The target is a HEAT repeat domain-containing protein from a Gemmatimonadota bacterium.

Target sequence: MSRAFIKEDHDEPTPKYQLPDPESSYYKEAAAWALIQGADQGDSRSAELATSYRWGDPTLASCVLSILKEAETSGEDRVAQLARRFLKATRQSESP

Starting minibinder sequence: SKYEEVRKAAREMAKAFGVEDPEEADRLFDKAIGPGLPDSPEEVVEKASKFANLLKSLFEKRFGRRPSPFMYRLHLRHLIRMILQ

The two are predicted to dock like this:
């Protein structure tokens, strides 16, 4: 368990996400993109750990909606699919 | 000042790409954008993109892989916004 694959422990780790400082005015936007990237790569957990947000966190909903609209406009189908899945999860974590 | 705020944003961007020494970040900023800010939107995009490409190249050389294209675009847009206000 503590022996993750090589990239992390004793050598200079490769930054997987180039997140800004958590206090940045655009951190939520960056976190939303990182979560979509993690999901696309089959590694949502690394993105959750890096950003401190969970998949489907409703506080990111407006950021992910913007990502979805941009992806639909630009024809980025995989990004749009993942953004829709995120937004569905935000609704499932909130009881109407 | 605006110039100081832009330089601070550039250092933060550089740090995200693995350039943690602010003096090195300042040198890259001076090389790409210069001691001062561009006046026209076209020049702002050109010079901010040059700065971002220097950081991308250094990241690739140091870590052997490309940075996230999503993060690259997001940081670049933010820097451009800071310069243009």
């Amino acid at each position: 368990m503590s022996r993750a694959f090589i990239k992390e422990d004793h050598d200079e780790p490769t930054p997987k996400y180039q997140l800004p400082d958590p206090e940045s005015s655009y951190y939520k936007e960056a976190a939303a993109w990182a979560l979509i990237q993690g999901a696309d790569q089959g590694d949502s957990r690394s993105a959750e750990l890096a950003t401190s947000y969970r998949w489907g966190d409703p506080t990111l909903a407006s950021c992910v909606l913007s990502i979805l609209k941009e992806a639909e406009t630009s024809g980025e189908d995989r990004v749009a699919q993942l953004a829709r899945r995120f937004l569905k999860a935000t609704r499932q974590s909130e009881s109407p | 000042s605006k110039y100081e705020e832009v330089r601070k944003a550039a250092r933060e961007m550089a740090k995200a790409f693995g350039v943690e020494d602010p003096e090195e970040a300042d040198r890259l900023f001076d090389k790409a954008i210069g001691p001062g800010l561009p006046d026209s939107p076209e020049e702002v995009v050109e010079k901010a993109s040059k700065f971002a490409n220097l950081l991308k190249s250094l990241f690739e050389k140091r870590f052997g892989r490309r940075p996230s294209p999503f993060m690259y675009r997001l940081h670049l847009r933010h820097l451009i916004r800071m310069i243009l206000q």

All structures and binding changes described here are a computational model's predictions, not experimental observations.

The first mutant changes the binder's alanine 16 to serine and arginine 65 to glutamate, and the pair seems favorable to predicted binding. Ser16, in helix 1, still packs on the target's Gln18, and its hydroxyl group allows a new hydrogen bond to the backbone of target Leu19. Glu65, in a loop, rests against target Thr14, as the arginine did. The added hydrogen bond is a plausible benefit, but we cannot divide the credit between two simultaneous mutations. This mutant becomes the current lead.

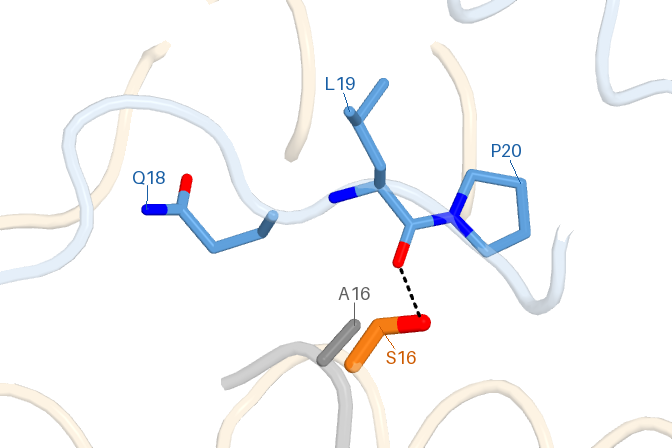
Alanine 16 to serine near target Gln18, Leu19 and Pro20, with the old side chain in gray, the new one in orange and target residues in blue. Throughout, dashed lines are the polar contacts of just the one model drawn; only those that persist from model to model count as bonds in the text.

When methionine 71 to asparagine is introduced into the current lead, the modelled complex is about as tight as before. In helix 4, the methionine packs against the target's Tyr17, Gln18, Trp33 and Ala34. Asparagine instead touches Ala30 and hydrogen bonds to the backbones of Tyr17 and Ala30. Polar bonds may roughly compensate for lost packing, and the lead keeps its methionine.

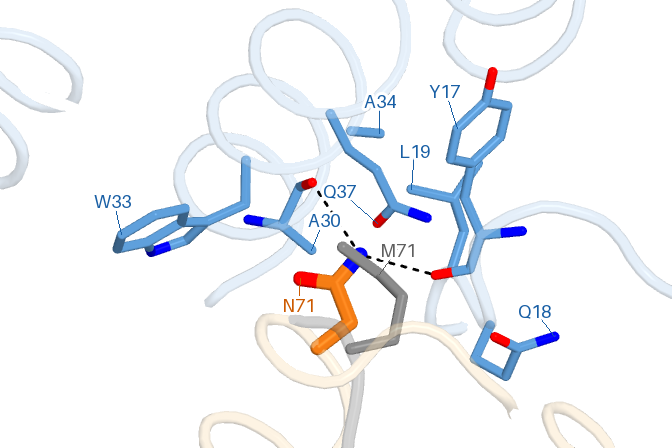
Methionine 71 to asparagine, with target Tyr17, Gln18, Leu19, Ala30, Trp33, Ala34 and Gln37.

The effect of glutamate 65 to methionine on predicted binding is strongly negative. The side chain leaves the target's Thr14 for Lys16, and the binder's Phe59 and Phe63 lose their contacts with Thr14 as well. A reasonable inference is that glutamate helps hold this target loop against the binder in a way that nonpolar methionine does not. Glu65 stays.

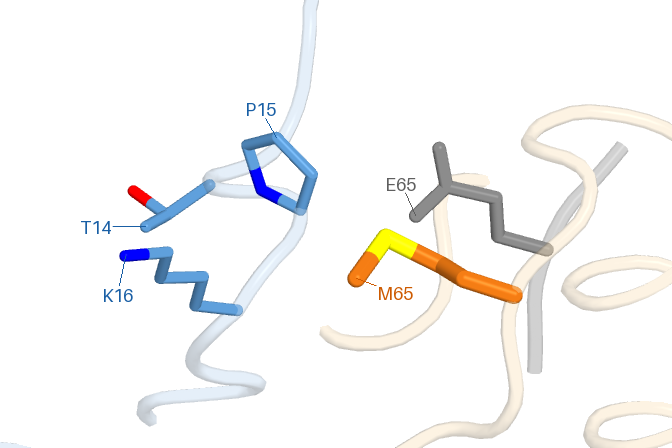
Glutamate 65 to methionine, with target Thr14, Pro15 and Lys16.

Phenylalanine 17 to valine and leucine 74 to serine, placed together in the current lead, appear highly unfavorable to binding in the model. Val17, in helix 1, retains the packing on target Gln18. In helix 4, however, Leu74 lies against the target's Tyr26, Glu29 and Ala30, whereas the small, polar serine only grazes Tyr26, Ala30 and Trp33. Lost hydrophobic coverage is a likely cost, although the valine may contribute too. Neither mutation is kept.

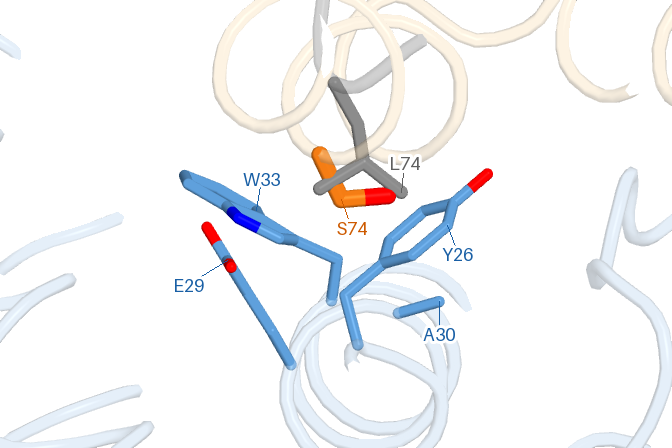
Leucine 74 to serine, with target Tyr26, Glu29, Ala30 and Trp33.

When glycine 64 to asparagine is introduced, the complex is predicted to be essentially no different in strength. This loop glycine only brushes the target's His10, and asparagine finds no lasting partner. There appears to be little interaction here to lose, so the current lead is unchanged.

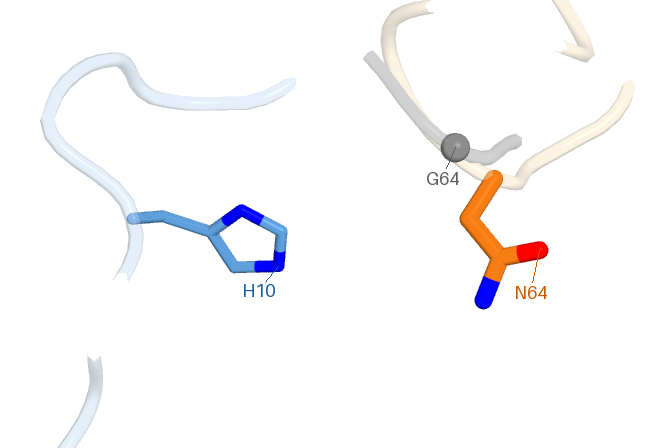
Glycine 64 to asparagine, with target His10.

The combined effect of phenylalanine 63 to leucine and glutamate 65 to aspartate on computed binding is sharply negative. The ring of Phe63, in helix 3, spans the target's Glu12, Thr14 and Pro15, while leucine reaches only Pro15. Aspartate keeps the charge at position 65 but is one carbon shorter and no longer holds Thr14. The binder shifts on the target, and its Arg62 loses a salt bridge to target Glu12. Both substitutions look conservative, yet reach may matter at either position. The pair is dropped.

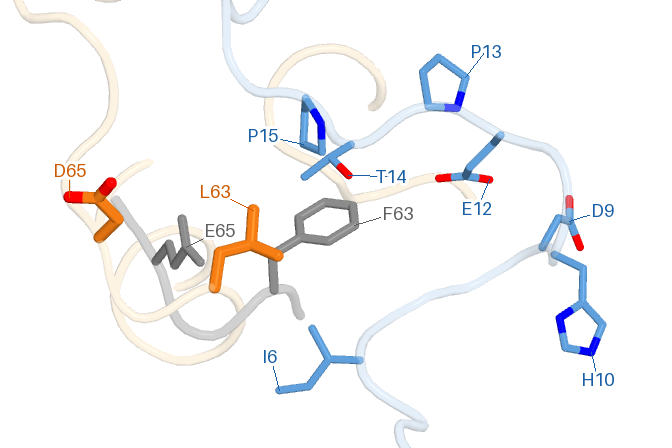
Phenylalanine 63 to leucine and glutamate 65 to aspartate, with the target stretch that includes Glu12, Thr14 and Pro15.

It seems that methionine 71 to isoleucine, when placed in the current lead, improves predicted binding. Isoleucine preserves the contacts with target Tyr17, Gln18 and Ala34, and exchanges Trp33 for Ala30. Its branched side chain is less flexible than methionine's and may fit more snugly between the target's loop and the two alanines of its helix. The gain comes despite lost salt bridges from the binder's Arg77 and Arg81. This mutant is now the current lead.

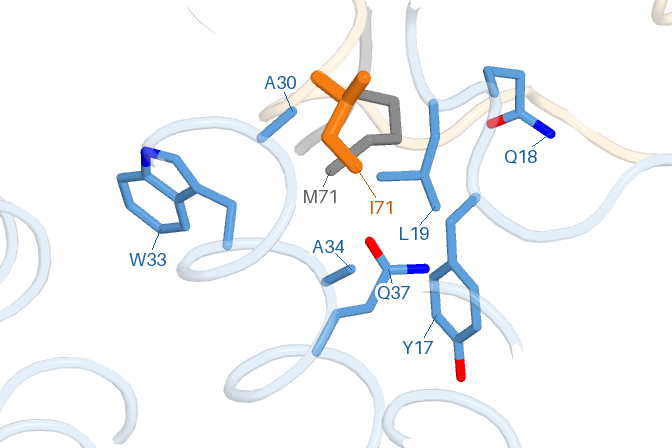
Methionine 71 to isoleucine, with target Tyr17, Gln18, Leu19, Ala30, Trp33, Ala34 and Gln37.

When phenylalanine 70 to tyrosine and histidine 75 to tyrosine are introduced, the predicted complex is far weaker. Both positions lie in helix 4. In the lead, Phe70 packs on target Trp33, while His75 sits against Pro20 and Tyr26 and hydrogen bonds to both Tyr26 and the backbone of Gln18. The mutant cannot be placed reliably on the target, so we have no new contacts to interpret. Either larger side chain could be responsible, and neither is retained.

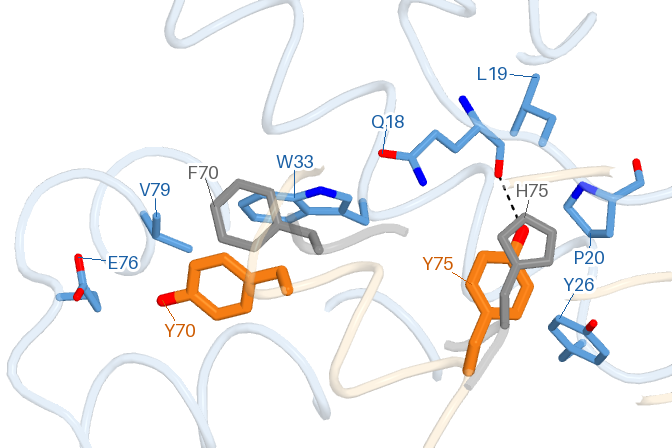
Histidine 75 to tyrosine and phenylalanine 70 to tyrosine, with target residues including Gln18, Pro20, Tyr26 and Trp33.

The effect of histidine 75 to leucine on modelled binding is severely negative. Again no dependable binding arrangement emerges, and this time a single mutation is responsible. Leucine could in principle pack on target Pro20 and Tyr26, but its side chain cannot form hydrogen bonds. This suggests that the site needs histidine's particular combination of ring shape and polar nitrogens. The lead keeps His75.

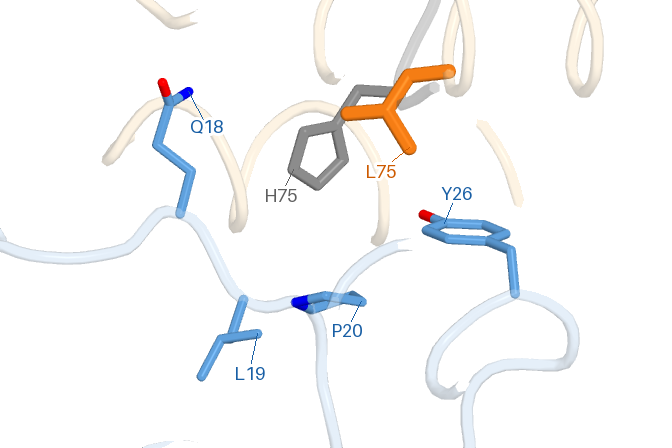
Histidine 75 to leucine, with target Gln18, Leu19, Pro20 and Tyr26.

Phenylalanine 59 to threonine with histidine 75 to valine appears very unfavorable to predicted binding. The lead's Phe59, in helix 3, covers the target's Pro15 and Gln18, and threonine offers much less surface. Valine, like leucine, lacks histidine's hydrogen bonding groups. The mutant's position on the target is uncertain, and since replacing His75 can cause that by itself, we learn little about Phe59. Both mutations are discarded.

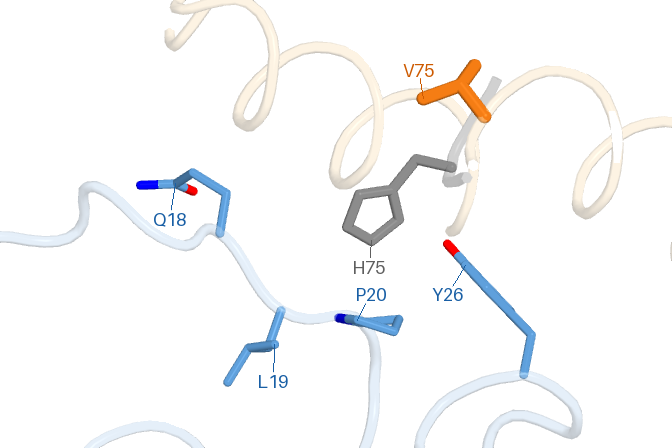
Histidine 75 to valine, with target Gln18, Leu19, Pro20 and Tyr26.

When phenylalanine 70 to methionine is introduced, the computed complex is about as tight as the current lead's. Methionine takes over the packing on target Trp33, although the binder's Leu74 loses its own contact with that residue. An aromatic ring is apparently not essential here, but with no clear gain, Phe70 remains.

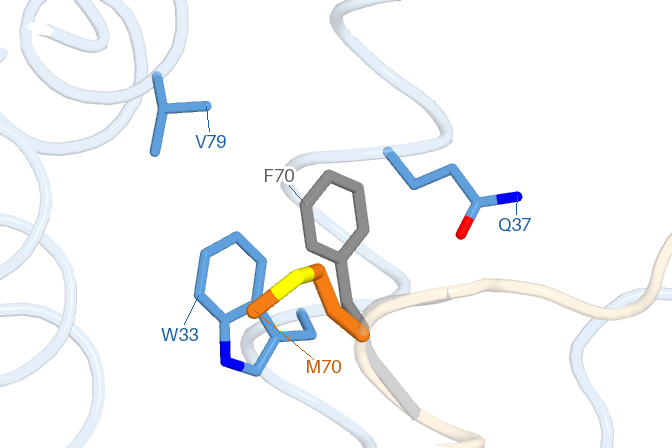
Phenylalanine 70 to methionine, with target Trp33, Gln37 and Val79.

The joint effect of phenylalanine 63 to arginine and serine 68 to arginine on predicted binding is strongly negative. Ser68, in the loop before helix 4, hydrogen bonds to target Gln37 and, through its backbone, to Gln18. Arg68 keeps the backbone bond, packs on Tyr17 and Gln37, and bonds to Gln41 and the Lys16 backbone. Arg63, meanwhile, holds none of phenylalanine's contacts with target Glu12, Thr14 and Pro15. That loss may outweigh the new interactions, though Arg68 is not tested alone. The lead stands.

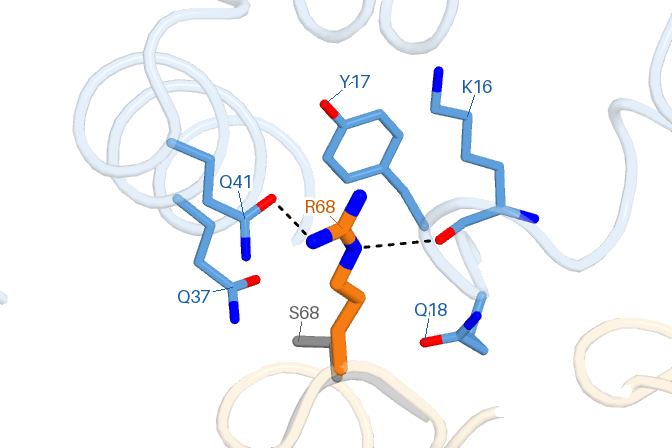
Serine 68 to arginine, with target Lys16, Tyr17, Gln18, Gln37 and Gln41.

It seems that glutamate 65 to phenylalanine and arginine 73 to aspartate together are unfavorable to computed binding. In the current lead, Glu65 both touches and hydrogen bonds to target Thr14. Phenylalanine packs on Thr14 and Lys16 but cannot make that bond. Position 73, in helix 4, has no persistent target contact with either residue, though the binder's Arg77 loses a salt bridge to target Glu29. The missing hydrogen bond or the charge reversal could be to blame, and neither mutation is adopted.

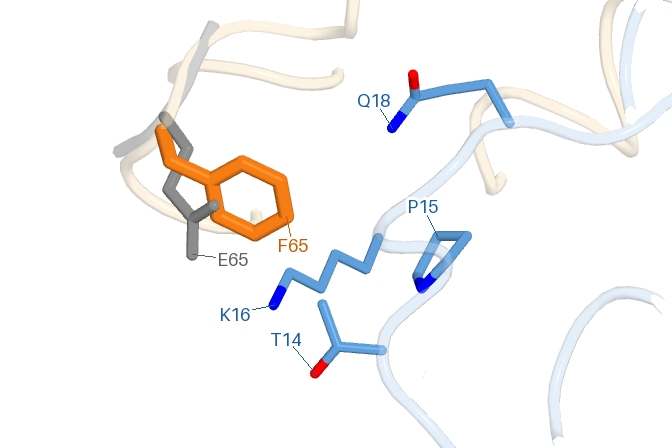
Glutamate 65 to phenylalanine, with target Thr14, Pro15, Lys16 and Gln18.

When lysine 61 to leucine and phenylalanine 70 to leucine are introduced, the modelled complex is weaker. Position 61, in helix 3, has no stable contact with the target before or after, and Leu70 packs on target Trp33 as phenylalanine does. The contacts do not explain the decline. The current lead is retained.

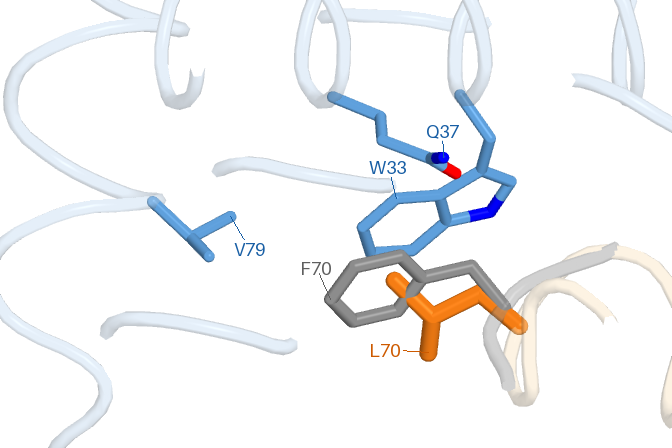
Phenylalanine 70 to leucine, with target Trp33, Gln37 and Val79.

The effect of arginine 62 to histidine on predicted binding is markedly negative. From helix 3, Arg62 lies along the target's Glu12 and forms a salt bridge with it. Histidine, shorter and mostly uncharged at neutral pH, hardly reaches that glutamate. This single mutation suggests that a long, positively charged side chain is valuable here, and Arg62 stays.

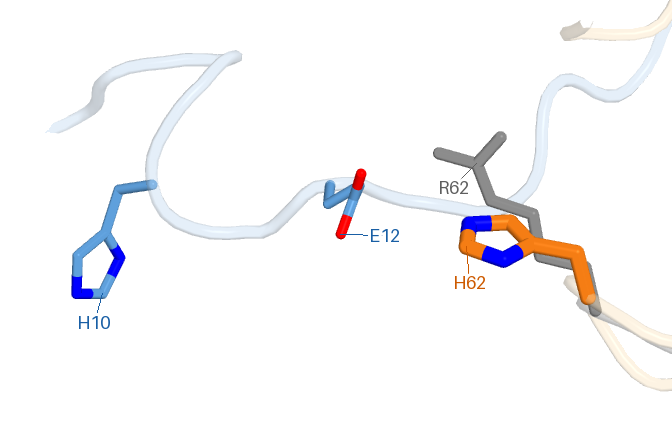
Arginine 62 to histidine, with target His10 and Glu12.

Phenylalanine 63 to methionine with glutamate 65 to proline appears highly unfavorable to binding in the model. Methionine, like leucine earlier, keeps only target Pro15 of the ring's three partners. Proline gives up the hold on target Thr14 and also constrains the binder's backbone. Further along that loop, Ser68 trades its hydrogen bonds with target Gln18 and Gln37 for one with Trp33, so the disturbance seems to spread. The pair is not carried forward.

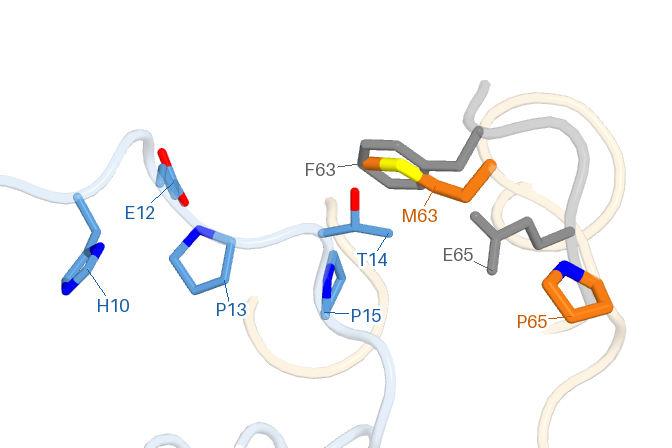
Phenylalanine 63 to methionine and glutamate 65 to proline, with target His10, Glu12, Pro13, Thr14 and Pro15.

When glycine 64 to histidine and proline 67 to asparagine are introduced, the complex is predicted to be much weaker. Neither glycine nor histidine at position 64 engages the target consistently. Pro67 packs on target Gln18, which asparagine only skims. Since position 64 tolerated asparagine earlier, suspicion falls on losing the proline's packing and rigidity, although histidine may have its own cost. The lead is unchanged.

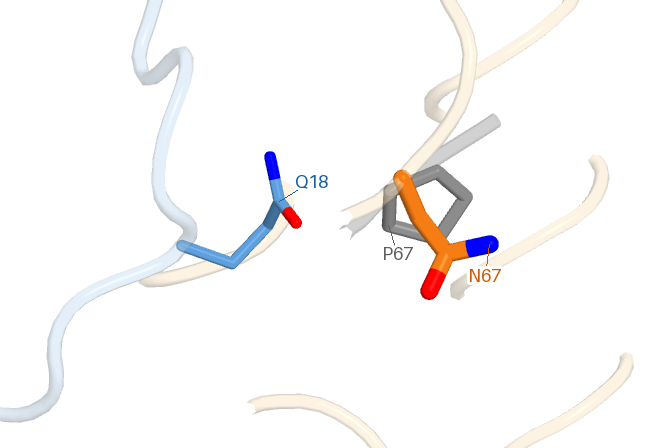
Proline 67 to asparagine, with target Gln18.

The best design overall carries alanine 16 to serine, arginine 65 to glutamate and methionine 71 to isoleucine. It is predicted to bind far better than the starting design, with a confidently modelled interface.

Final minibinder sequence: SKYEEVRKAAREMAKSFGVEDPEEADRLFDKAIGPGLPDSPEEVVEKASKFANLLKSLFEKRFGERPSPFIYRLHLRHLIRMILQ

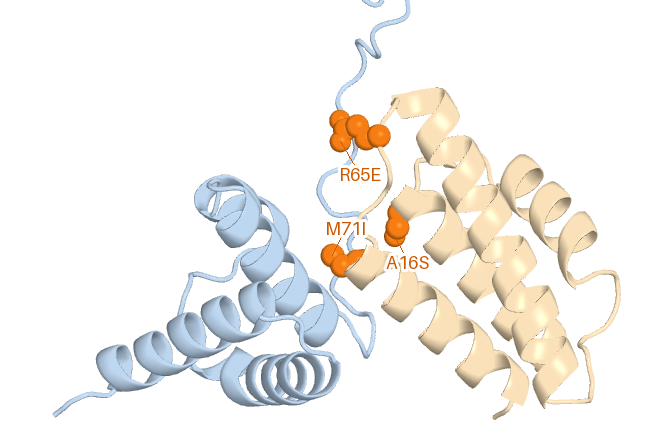
The final complex, with the target in pale blue, the binder in pale orange and the side chains that differ from the start as orange spheres.

The predictions favor a binder that grips both the target's extended loop, from Glu12 to Pro20, and the neighboring surface from Tyr26 to Gln37. Along the loop, single mutations support a long, positive Arg62 opposite target Glu12, Glu65 against Thr14, and His75 hydrogen bonding to Gln18 and Tyr26. Paired mutations suggest, less firmly, keeping the aromatic Phe63 over Thr14 and Pro15, the rigid Pro67 against Gln18, and the small hydroxyl of Ser16 near the Leu19 backbone. The binder's Phe17, Phe59 and Ser68 also surround Gln18, but their individual importance is unresolved.

Against the target's helix, the model prefers a branched, hydrophobic isoleucine at binder position 71, accepts phenylalanine or methionine at 70, and appears to favor leucine's bulk at 74. It disfavors replacing His75, shortening Arg62, putting a nonpolar residue at 65, or giving up the ring at 63, even when another mutation adds contacts nearby.